The target is an MmcQ-like protein from Actinomycetes, and the sequence used may be a single domain of it. The site is a mostly helical surface where leucine and methionine side chains lie among acidic residues.

Target sequence: MTPEELKAACLDHHGAVEDFPFAPEVSVFKVAGKVFAITRLDEHPLAVSLKSDPDLAANLRAAHAAIRPGYHLNKRHWNTVTIDGSLGEEMVLDMIEDSYDLVVKSLTRAQRAALGG

Starting nanobody (VHH): QVQLVESGGGLVQAGGSLRLSCAASRRFLRRYVVAWFRQAPGKEREFVAKIYFSYNVTTYGDSVKGRFTISRDNAEYLVYLQMDSLKPEDTAVYYCAAGSRFREGFTAEDYDYWGQGTQVTVSS

Computed backbone of the complex, before any changes:
Amino acid sequence: MTPEELKAACLDHHGAVEDFPFAPEVSVFKVAGKVFAITRLDEHPLAVSLKSDPDLAANLRAAHAAIRPGYHLNKRHWNTVTIDGSLGEEMVLDMIEDSYDLVVKSLTRAQRAALGG
Amino acid sequence: QVQLVESGGGLVQAGGSLRLSCAASRRFLRRYVVAWFRQAPGKEREFVAKIYFSYNVTTYGDSVKGRFTISRDNAEYLVYLQMDSLKPEDTAVYYCAAGSRFREGFTAEDYDYWGQGTQVTVSS
Repeated sequence: MTPEELKAACLDHHGAVEDFPFAPEVSVFKVAGKVFAITRLDEHPLAVSLKSDPDLAANLRAAHAAIRPGYHLNKRHWNTVTIDGSLGEEMVLDMIEDSYDLVVKSLTRAQRAALGG
Repeated sequence: QVQLVESGGGLVQAGGSLRLSCAASRRFLRRYVVAWFRQAPGKEREFVAKIYFSYNVTTYGDSVKGRFTISRDNAEYLVYLQMDSLKPEDTAVYYCAAGSRFREGFTAEDYDYWGQGTQVTVSS
């Protein structure tokens, strides 16, 4: 998975936008103002920080060396996933979708309505 | 519409083995936690094991750890429960369930879809 493919995968979700709230090299992907993915597209090796259920996050870290606790984030809900080829591309795409869906399910009725359905 | 169908239940002597299967629509299970629960007469449904289907990540209830193995067939979208070293206390109706990866997944309330159940009877 290339940096371009990672960016495209993050943006391929309804209402997803890229923002740079910290620095121009730090891509923050948001839906309804809430963060679901963080990456530095120019970083080697490429990595992405994603949100998950705390039990799943812990189990993923235990099962995969490429997955570690989210740096400077709520470690219970955030993992950093290294894109080093050890994880299948489909698995990485599933983790991105899970993070997006988790954030969308946490939205209030007003926030979800503003998203347009 | 999601339908879960269990199979493989039956009568077995203590110390024996059984393999349960759970089937659903092909692509449904990819995005779900799939679990086995069991219910003995007069008791609440008890968590047995769960698998995060696409991630192949598993967790077991304490009473079955080391004796039961949950697994999946990724190509056929099947989930299995291999039950070894069966005891009379394992006698129950076994249910396949599927639910959101956004919940802990240890209680029946965490699961949205349920099969009809399959009877497992372990005789002494």

Residues are numbered sequentially along each chain, not by an antibody scheme, and all mutations are in the binder. Every structure and every shift in binding described here comes from computation, and none has been checked by experiment.

In the starting model, the binder's CDR2 covers target Leu56, Leu60, Met91 and Met95, while arginines from CDR1 and CDR3 pair with target carboxylates from Glu90 to Asp101.

## Candidate 1: F102Y and R103E

Both mutations are in CDR3, where Phe102 rests against target Asp98, Asp101, Leu102 and Lys105, and Arg103 grazes target Asp53. The pair is predicted to be neutral, so the starting design remains the current lead. Tyr102 hydrogen-bonds to target Asp98 and Asp101, and Glu103 forms a salt bridge with target Lys105. These polar contacts may only repay the cost of displacing water.

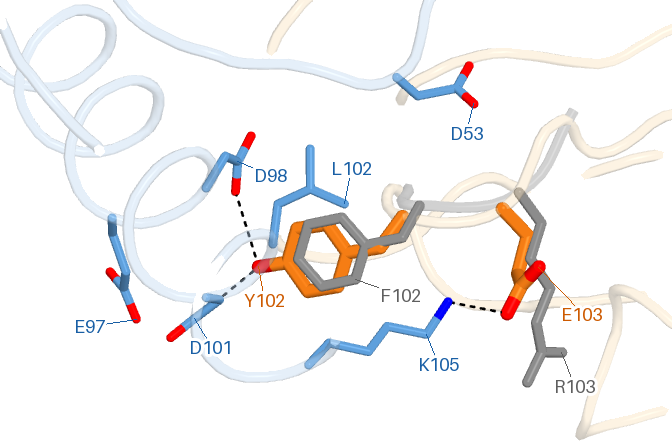
F102Y and R103E near target Asp53, Asp98, Asp101, Leu102 and Lys105, with old side chains gray, new ones orange and target residues blue. Here and below, any dashes link polar atoms that lie close in one sampled model; the text goes by what most predictions agree on, which may be fewer bonds.

## Candidate 2: T59Y

Thr59 in CDR2 only just reaches target Asn59. With tyrosine there, the modelled interface improves, and T59Y is carried forward. The ring lies against target Asn59, and the residue hydrogen-bonds to it and to target Asp55. Nearby, binder Ser54, Tyr55 and Val57 gain contacts with target Asp94, His64 and Leu60, respectively, while binder Lys50 and Tyr52 release target Asp55. The longer side chain probably helps seat the whole loop.

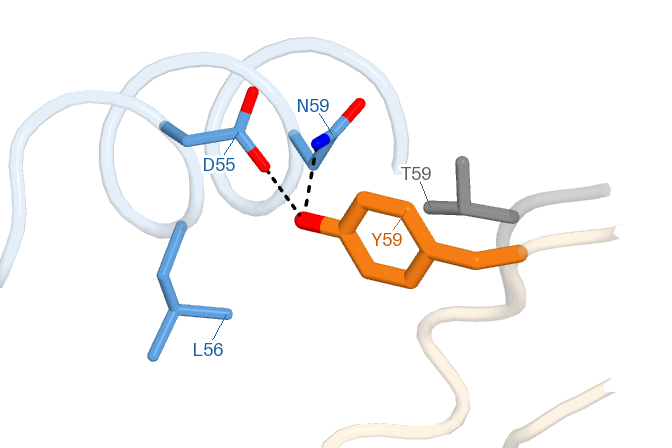
T59Y beside target Asp55, Leu56 and Asn59.

## Candidate 3: Y52V

Tyr52 in CDR2 leans on target Leu56. Replacing it with valine is predicted to destabilize the complex, and the current lead stays. Val52 hardly reaches that leucine, which suggests it is too short to cover this edge of the hydrophobic patch.

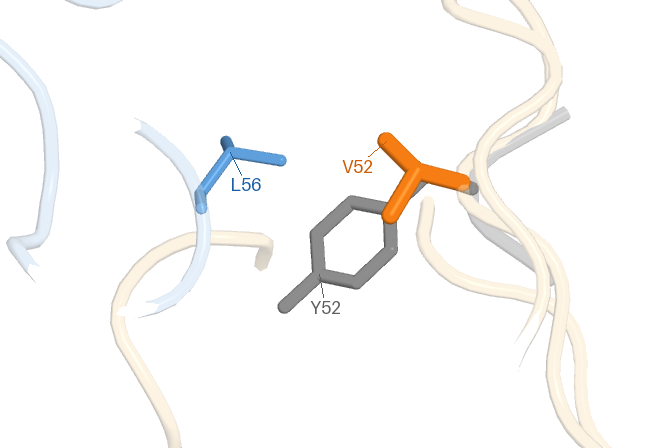
Y52V next to target Leu56.

## Candidate 4: R31K

In the current lead, Arg31 of CDR1 forms a salt bridge with target Glu97. Lysine is expected to leave affinity about the same and is not adopted. It makes the same bridge, so positive charge may be what matters here.

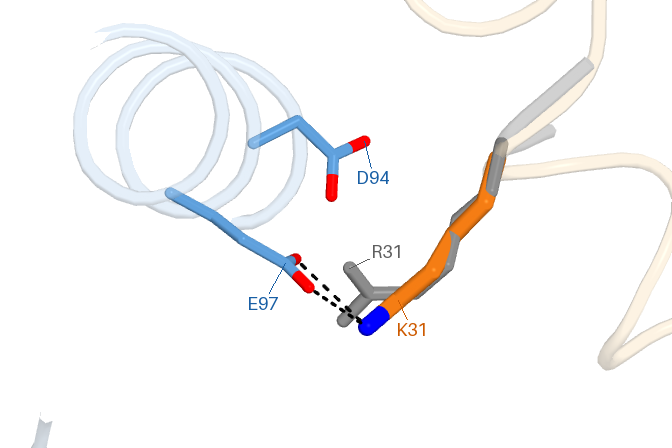
R31K with target Asp94 and Glu97.

## Candidate 5: R30H

Arg30, also in CDR1, pairs with target Glu90 and Asp94. By the model, the histidine variant is about as likely to bind as the current lead, which keeps its arginine. His30 gives up the salt bridges but touches and hydrogen-bonds to target Glu90, and binder Tyr55 settles against target Asp94. The gains and losses appear to balance.

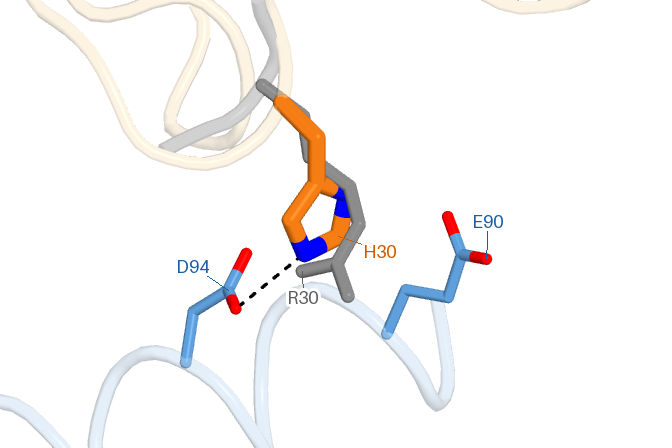
R30H with target Glu90 and Asp94.

## Candidate 6: Y59T and D110E

Y59T removes the CDR2 tyrosine that bonds to target Asp55 and Asn59, while D110E alters a CDR3 residue with no lasting target contact. Together they are predicted to be deleterious, and neither is kept. Thr59 merely brushes target Asn59, and Glu110 stays off the interface. The loop's contacts with target His64 and Leu60 disappear, although binder Arg31 gains some elsewhere. The reversion is the likelier cause, since it undoes the isolated gain of candidate 2.

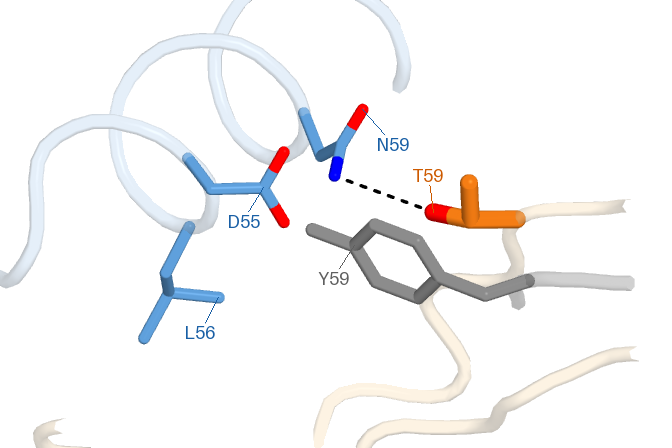
Y59T beside target Asp55, Leu56 and Asn59.

## Candidate 7: V57Y

Val57 in CDR2 sits against target Asn59 and Leu60. Tyrosine is expected to reduce affinity sharply, so valine stays. The model cannot place this variant reliably, leaving its contacts unknown. A large ring may simply not fit so close to the helix.

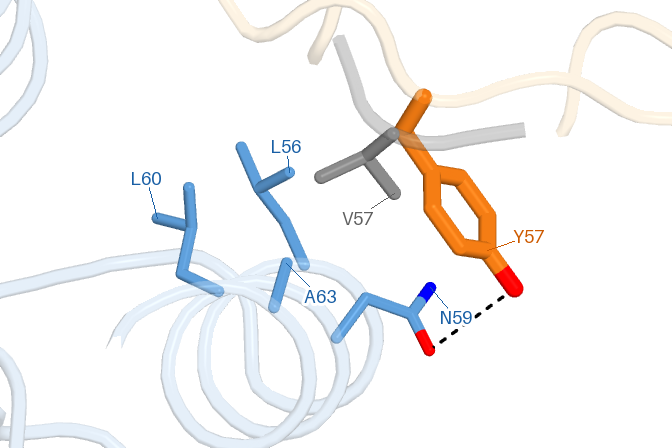
V57Y among target Leu56, Asn59, Leu60 and Ala63.

## Candidate 8: Y55Q

Tyr55 in CDR2 nestles among target Leu56, Leu60, Met91 and Met95. It also hydrogen-bonds to target Asp98, to the backbone of target Asp94 and, through its own backbone, to target His64. Glutamine is predicted to destabilize the complex severely and is rejected. No dependable binding arrangement emerges. Glutamine can form hydrogen bonds, but probably cannot replace the ring's broad nonpolar surface.

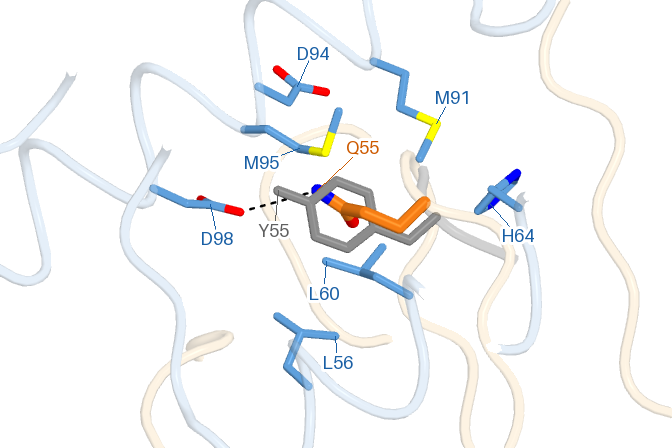
Y55Q amid target Leu56, Leu60, His64, Met91, Asp94, Met95 and Asp98.

## Candidate 9: Y55G

This mutation removes the same binder side chain from its place among the target's leucines and methionines. The variant is far less likely to bind, by the model, and the current lead is unchanged. Its position on the target is uncertain. Glycine would leave the hydrophobic patch unfilled and could also loosen CDR2.

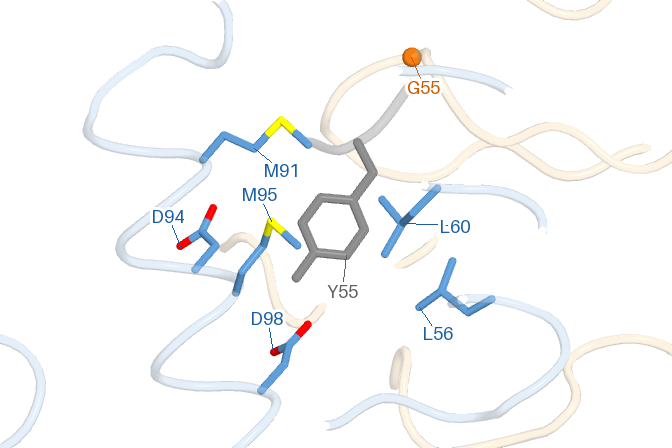
Y55G laid onto the earlier design's pose, with target Leu56, Leu60, Met91, Asp94, Met95 and Asp98.

## Candidate 10: Y52S and V57I

These CDR2 mutations replace Tyr52, which contacts target Leu56, and Val57, which contacts target Asn59 and Leu60. The combination is predicted to be strongly deleterious and is dropped. There is no trustworthy structure from which to read new contacts. Losing the ring plausibly hurts, as in candidate 3, but isoleucine's extra bulk may contribute, and the effects cannot be separated.

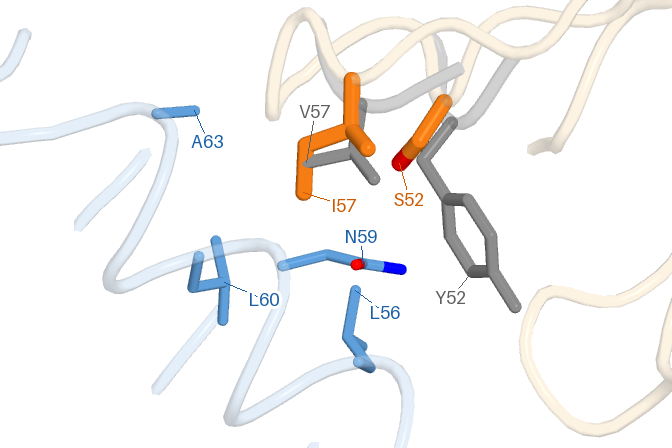
Y52S and V57I near target Leu56, Asn59, Leu60 and Ala63.

## Candidate 11: S54M

Ser54 in CDR2 hydrogen-bonds to target Asp94. The change to methionine is predicted to be neutral, and serine remains. Met54 lies against target Met91 instead, apparently trading a polar contact for a nonpolar one of similar worth.

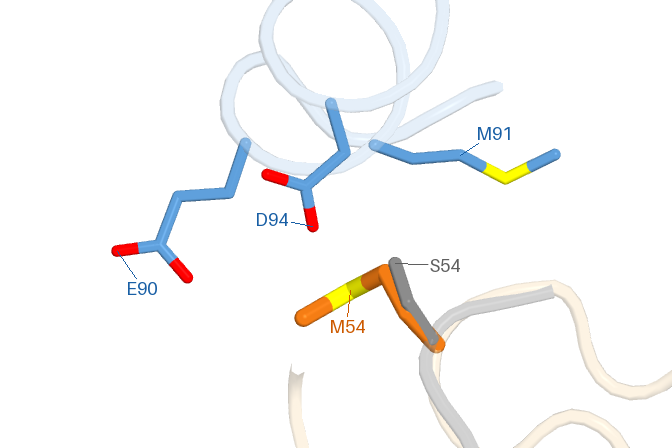
S54M with target Glu90, Met91 and Asp94.

## Candidate 12: F102L

In the current lead, Phe102 of CDR3 rests on target Asp98 and Asp101. Leucine is expected to enhance affinity greatly, and F102L joins T59Y. The new residue touches target Asp101 and Leu102, and its backbone hydrogen-bonds to target Lys105. Binder Tyr55 also gains contact with target Asp94 and a hydrogen bond to the backbone of target Met95. A smaller aliphatic side chain may fit this helix better and let both loops settle.

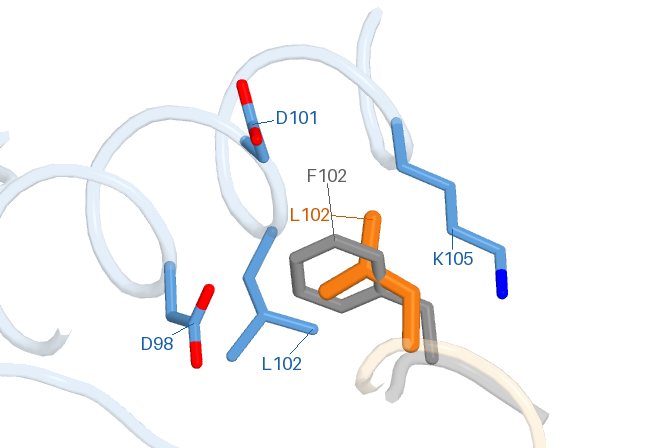
F102L against target Asp98, Asp101, Leu102 and Lys105.

## Candidate 13: S100H

Ser100 in CDR3 makes no persistent contact with the target. The modelled interface deteriorates with histidine, which is not kept. His100 does not engage the target either. Binder Arg31 loses a salt bridge that it makes to target Asp94 in the current lead, while binder Arg101 and Leu102 gain contacts. These shifts do not clearly explain the result, and an effect on loop shape is possible.

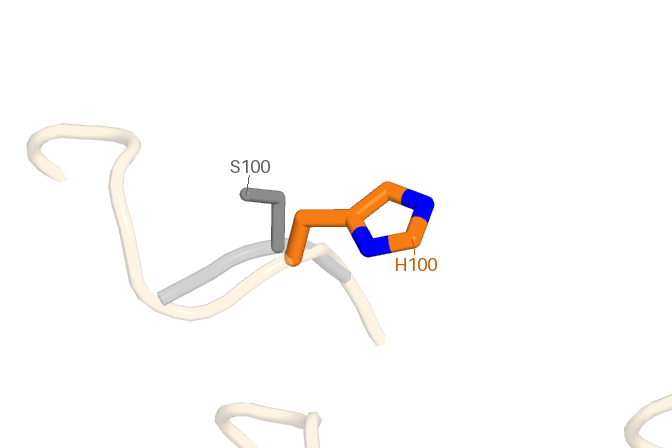
S100H, with no target residue close enough to be drawn.

## Candidate 14: Y52R and S54A

In CDR2, Tyr52 covers target Leu56 and Ser54 bonds to target Asp94. Changing both is predicted to destabilize the complex greatly, so the current lead stands. Arg52 forms a salt bridge with target Asp98, while Ala54 only skims target Met91 and Asp94. Binder Val57 loses target Leu60, and binder Tyr59 loses its hydrogen bond to target Asp55. The new charge pair seems unable to offset a disturbed loop, though neither mutation can be blamed alone.

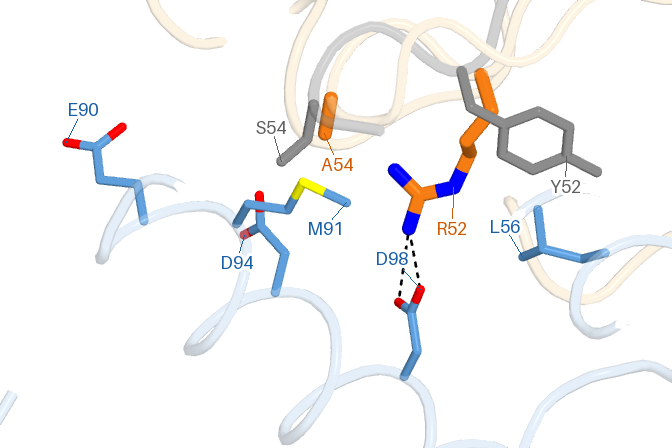
Y52R and S54A with target Leu56, Met91, Asp94 and Asp98.

## Candidate 15: Y55W

Binder Tyr55 fills the target's leucine and methionine patch, bonding to target Asp98 and to the backbone of target Asp94 and Met95. Tryptophan makes the design much less likely to bind, by the model, and is discarded. The variant has no convincing placement. Aromatic character alone appears insufficient, perhaps because the indole is too large and lacks tyrosine's hydroxyl.

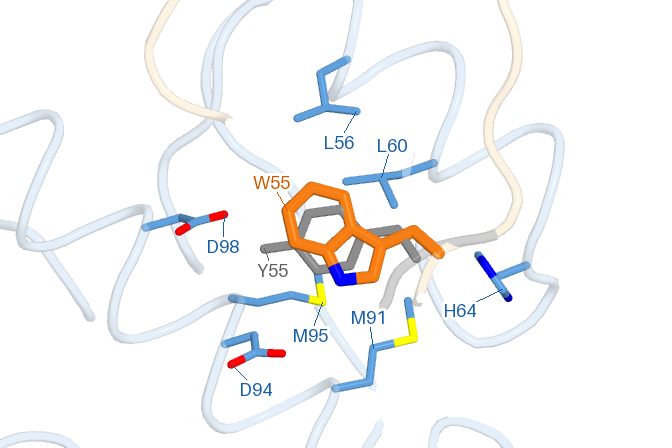
Y55W amid target Leu56, Leu60, His64, Met91, Asp94, Met95 and Asp98.

## Candidate 16: Y52M

Here methionine replaces the CDR2 tyrosine that leans on target Leu56. A large reduction in affinity is expected, and Tyr52 is retained. Met52 still touches that leucine, and binder Tyr59 no longer lies against target Asp55. So small a change in contacts does not explain the size of the loss, but the rigid ring may brace its neighbors in a way a flexible chain cannot.

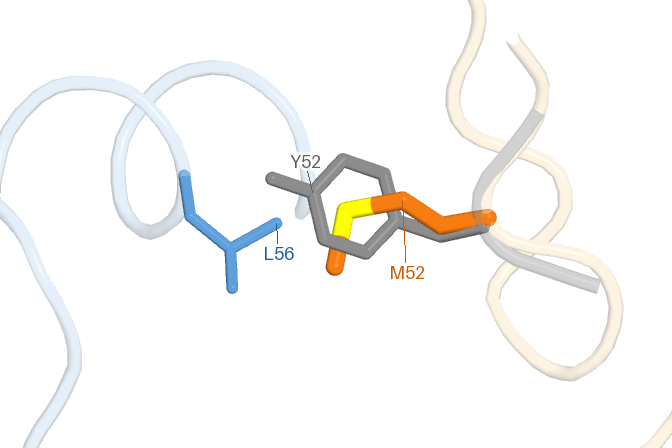
Y52M next to target Leu56.

## Candidate 17: Y59S

Tyr59 in CDR2 both lies against and hydrogen-bonds to target Asp55 and Asn59. Serine is predicted to be deleterious and is not carried forward. Ser59 keeps only the bond to target Asn59. Binder Lys50 regains target Asp55, but the loop's contacts with target His64 and Leu60 are lost, as they are with threonine. This supports the idea that tyrosine helps position CDR2.

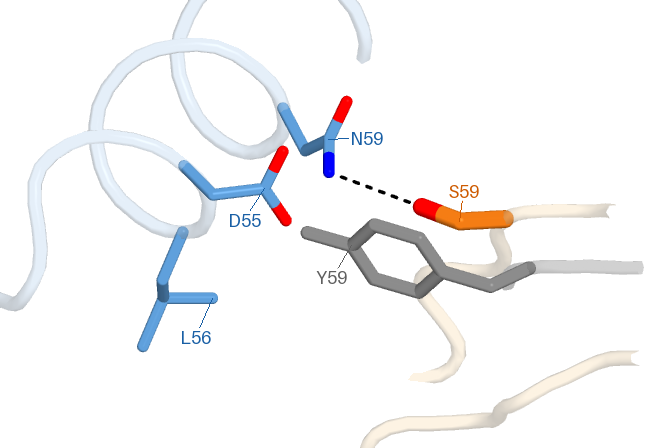
Y59S beside target Asp55, Leu56 and Asn59.

## Candidate 18: Y32K and F106Y

Neither Tyr32 in CDR1 nor Phe106 in CDR3 holds a stable target contact in the current lead. The double mutation is predicted to stabilize the complex, and both changes are kept. Lys32 and Tyr106 also lack stable target contacts, so the interface offers no direct explanation. Added positive charge may suit the acidic site, or the loops may be better supported, but neither mutation is tested alone.

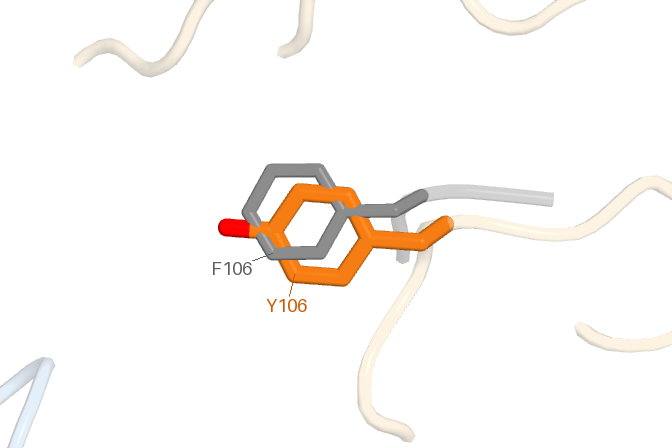
F106Y, with no target residue near enough to be shown.

## The resulting design

Candidate 18 is the best design overall. It carries Y32K, T59Y, F102L and F106Y, has a confidently modelled interface, and is predicted to be far more likely to bind than the starting nanobody.

Final sequence: QVQLVESGGGLVQAGGSLRLSCAASRRFLRRKVVAWFRQAPGKEREFVAKIYFSYNVTYYGDSVKGRFTISRDNAEYLVYLQMDSLKPEDTAVYYCAAGSRLREGYTAEDYDYWGQGTQVTVSS

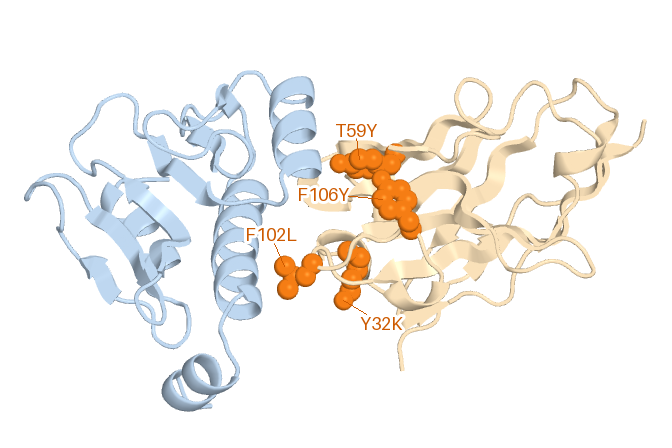
The whole final complex, with the target pale blue, the binder pale orange and side chains that differ from the start as orange spheres.

## What the target wants

The predictions favor an interface built on CDR2. At its center is binder Tyr55, whose ring meets target Leu56, Leu60, Met91 and Met95 and which hydrogen-bonds to target Asp98. Around it, the binder does best with tyrosine at 52 over target Leu56, a compact valine at 57, and tyrosine at 59 reaching target Asp55 and Asn59. In CDR3, leucine is favored over an aromatic ring at 102.

Binder Arg30, Arg31 and Arg101 meet the acidic rim formed by target Glu90, Asp94, Glu97 and Asp98. The model allows some freedom at this edge, accepting histidine at binder position 30, lysine at 31 and methionine at 54. Binder Lys32 and Tyr106 are supported only as a pair.

The predictions argue against replacing binder Tyr52 or Tyr55, shortening Tyr59, or putting a bulky ring at 57 or 100. They give no support to trading the close fit of CDR2 for an extra salt bridge.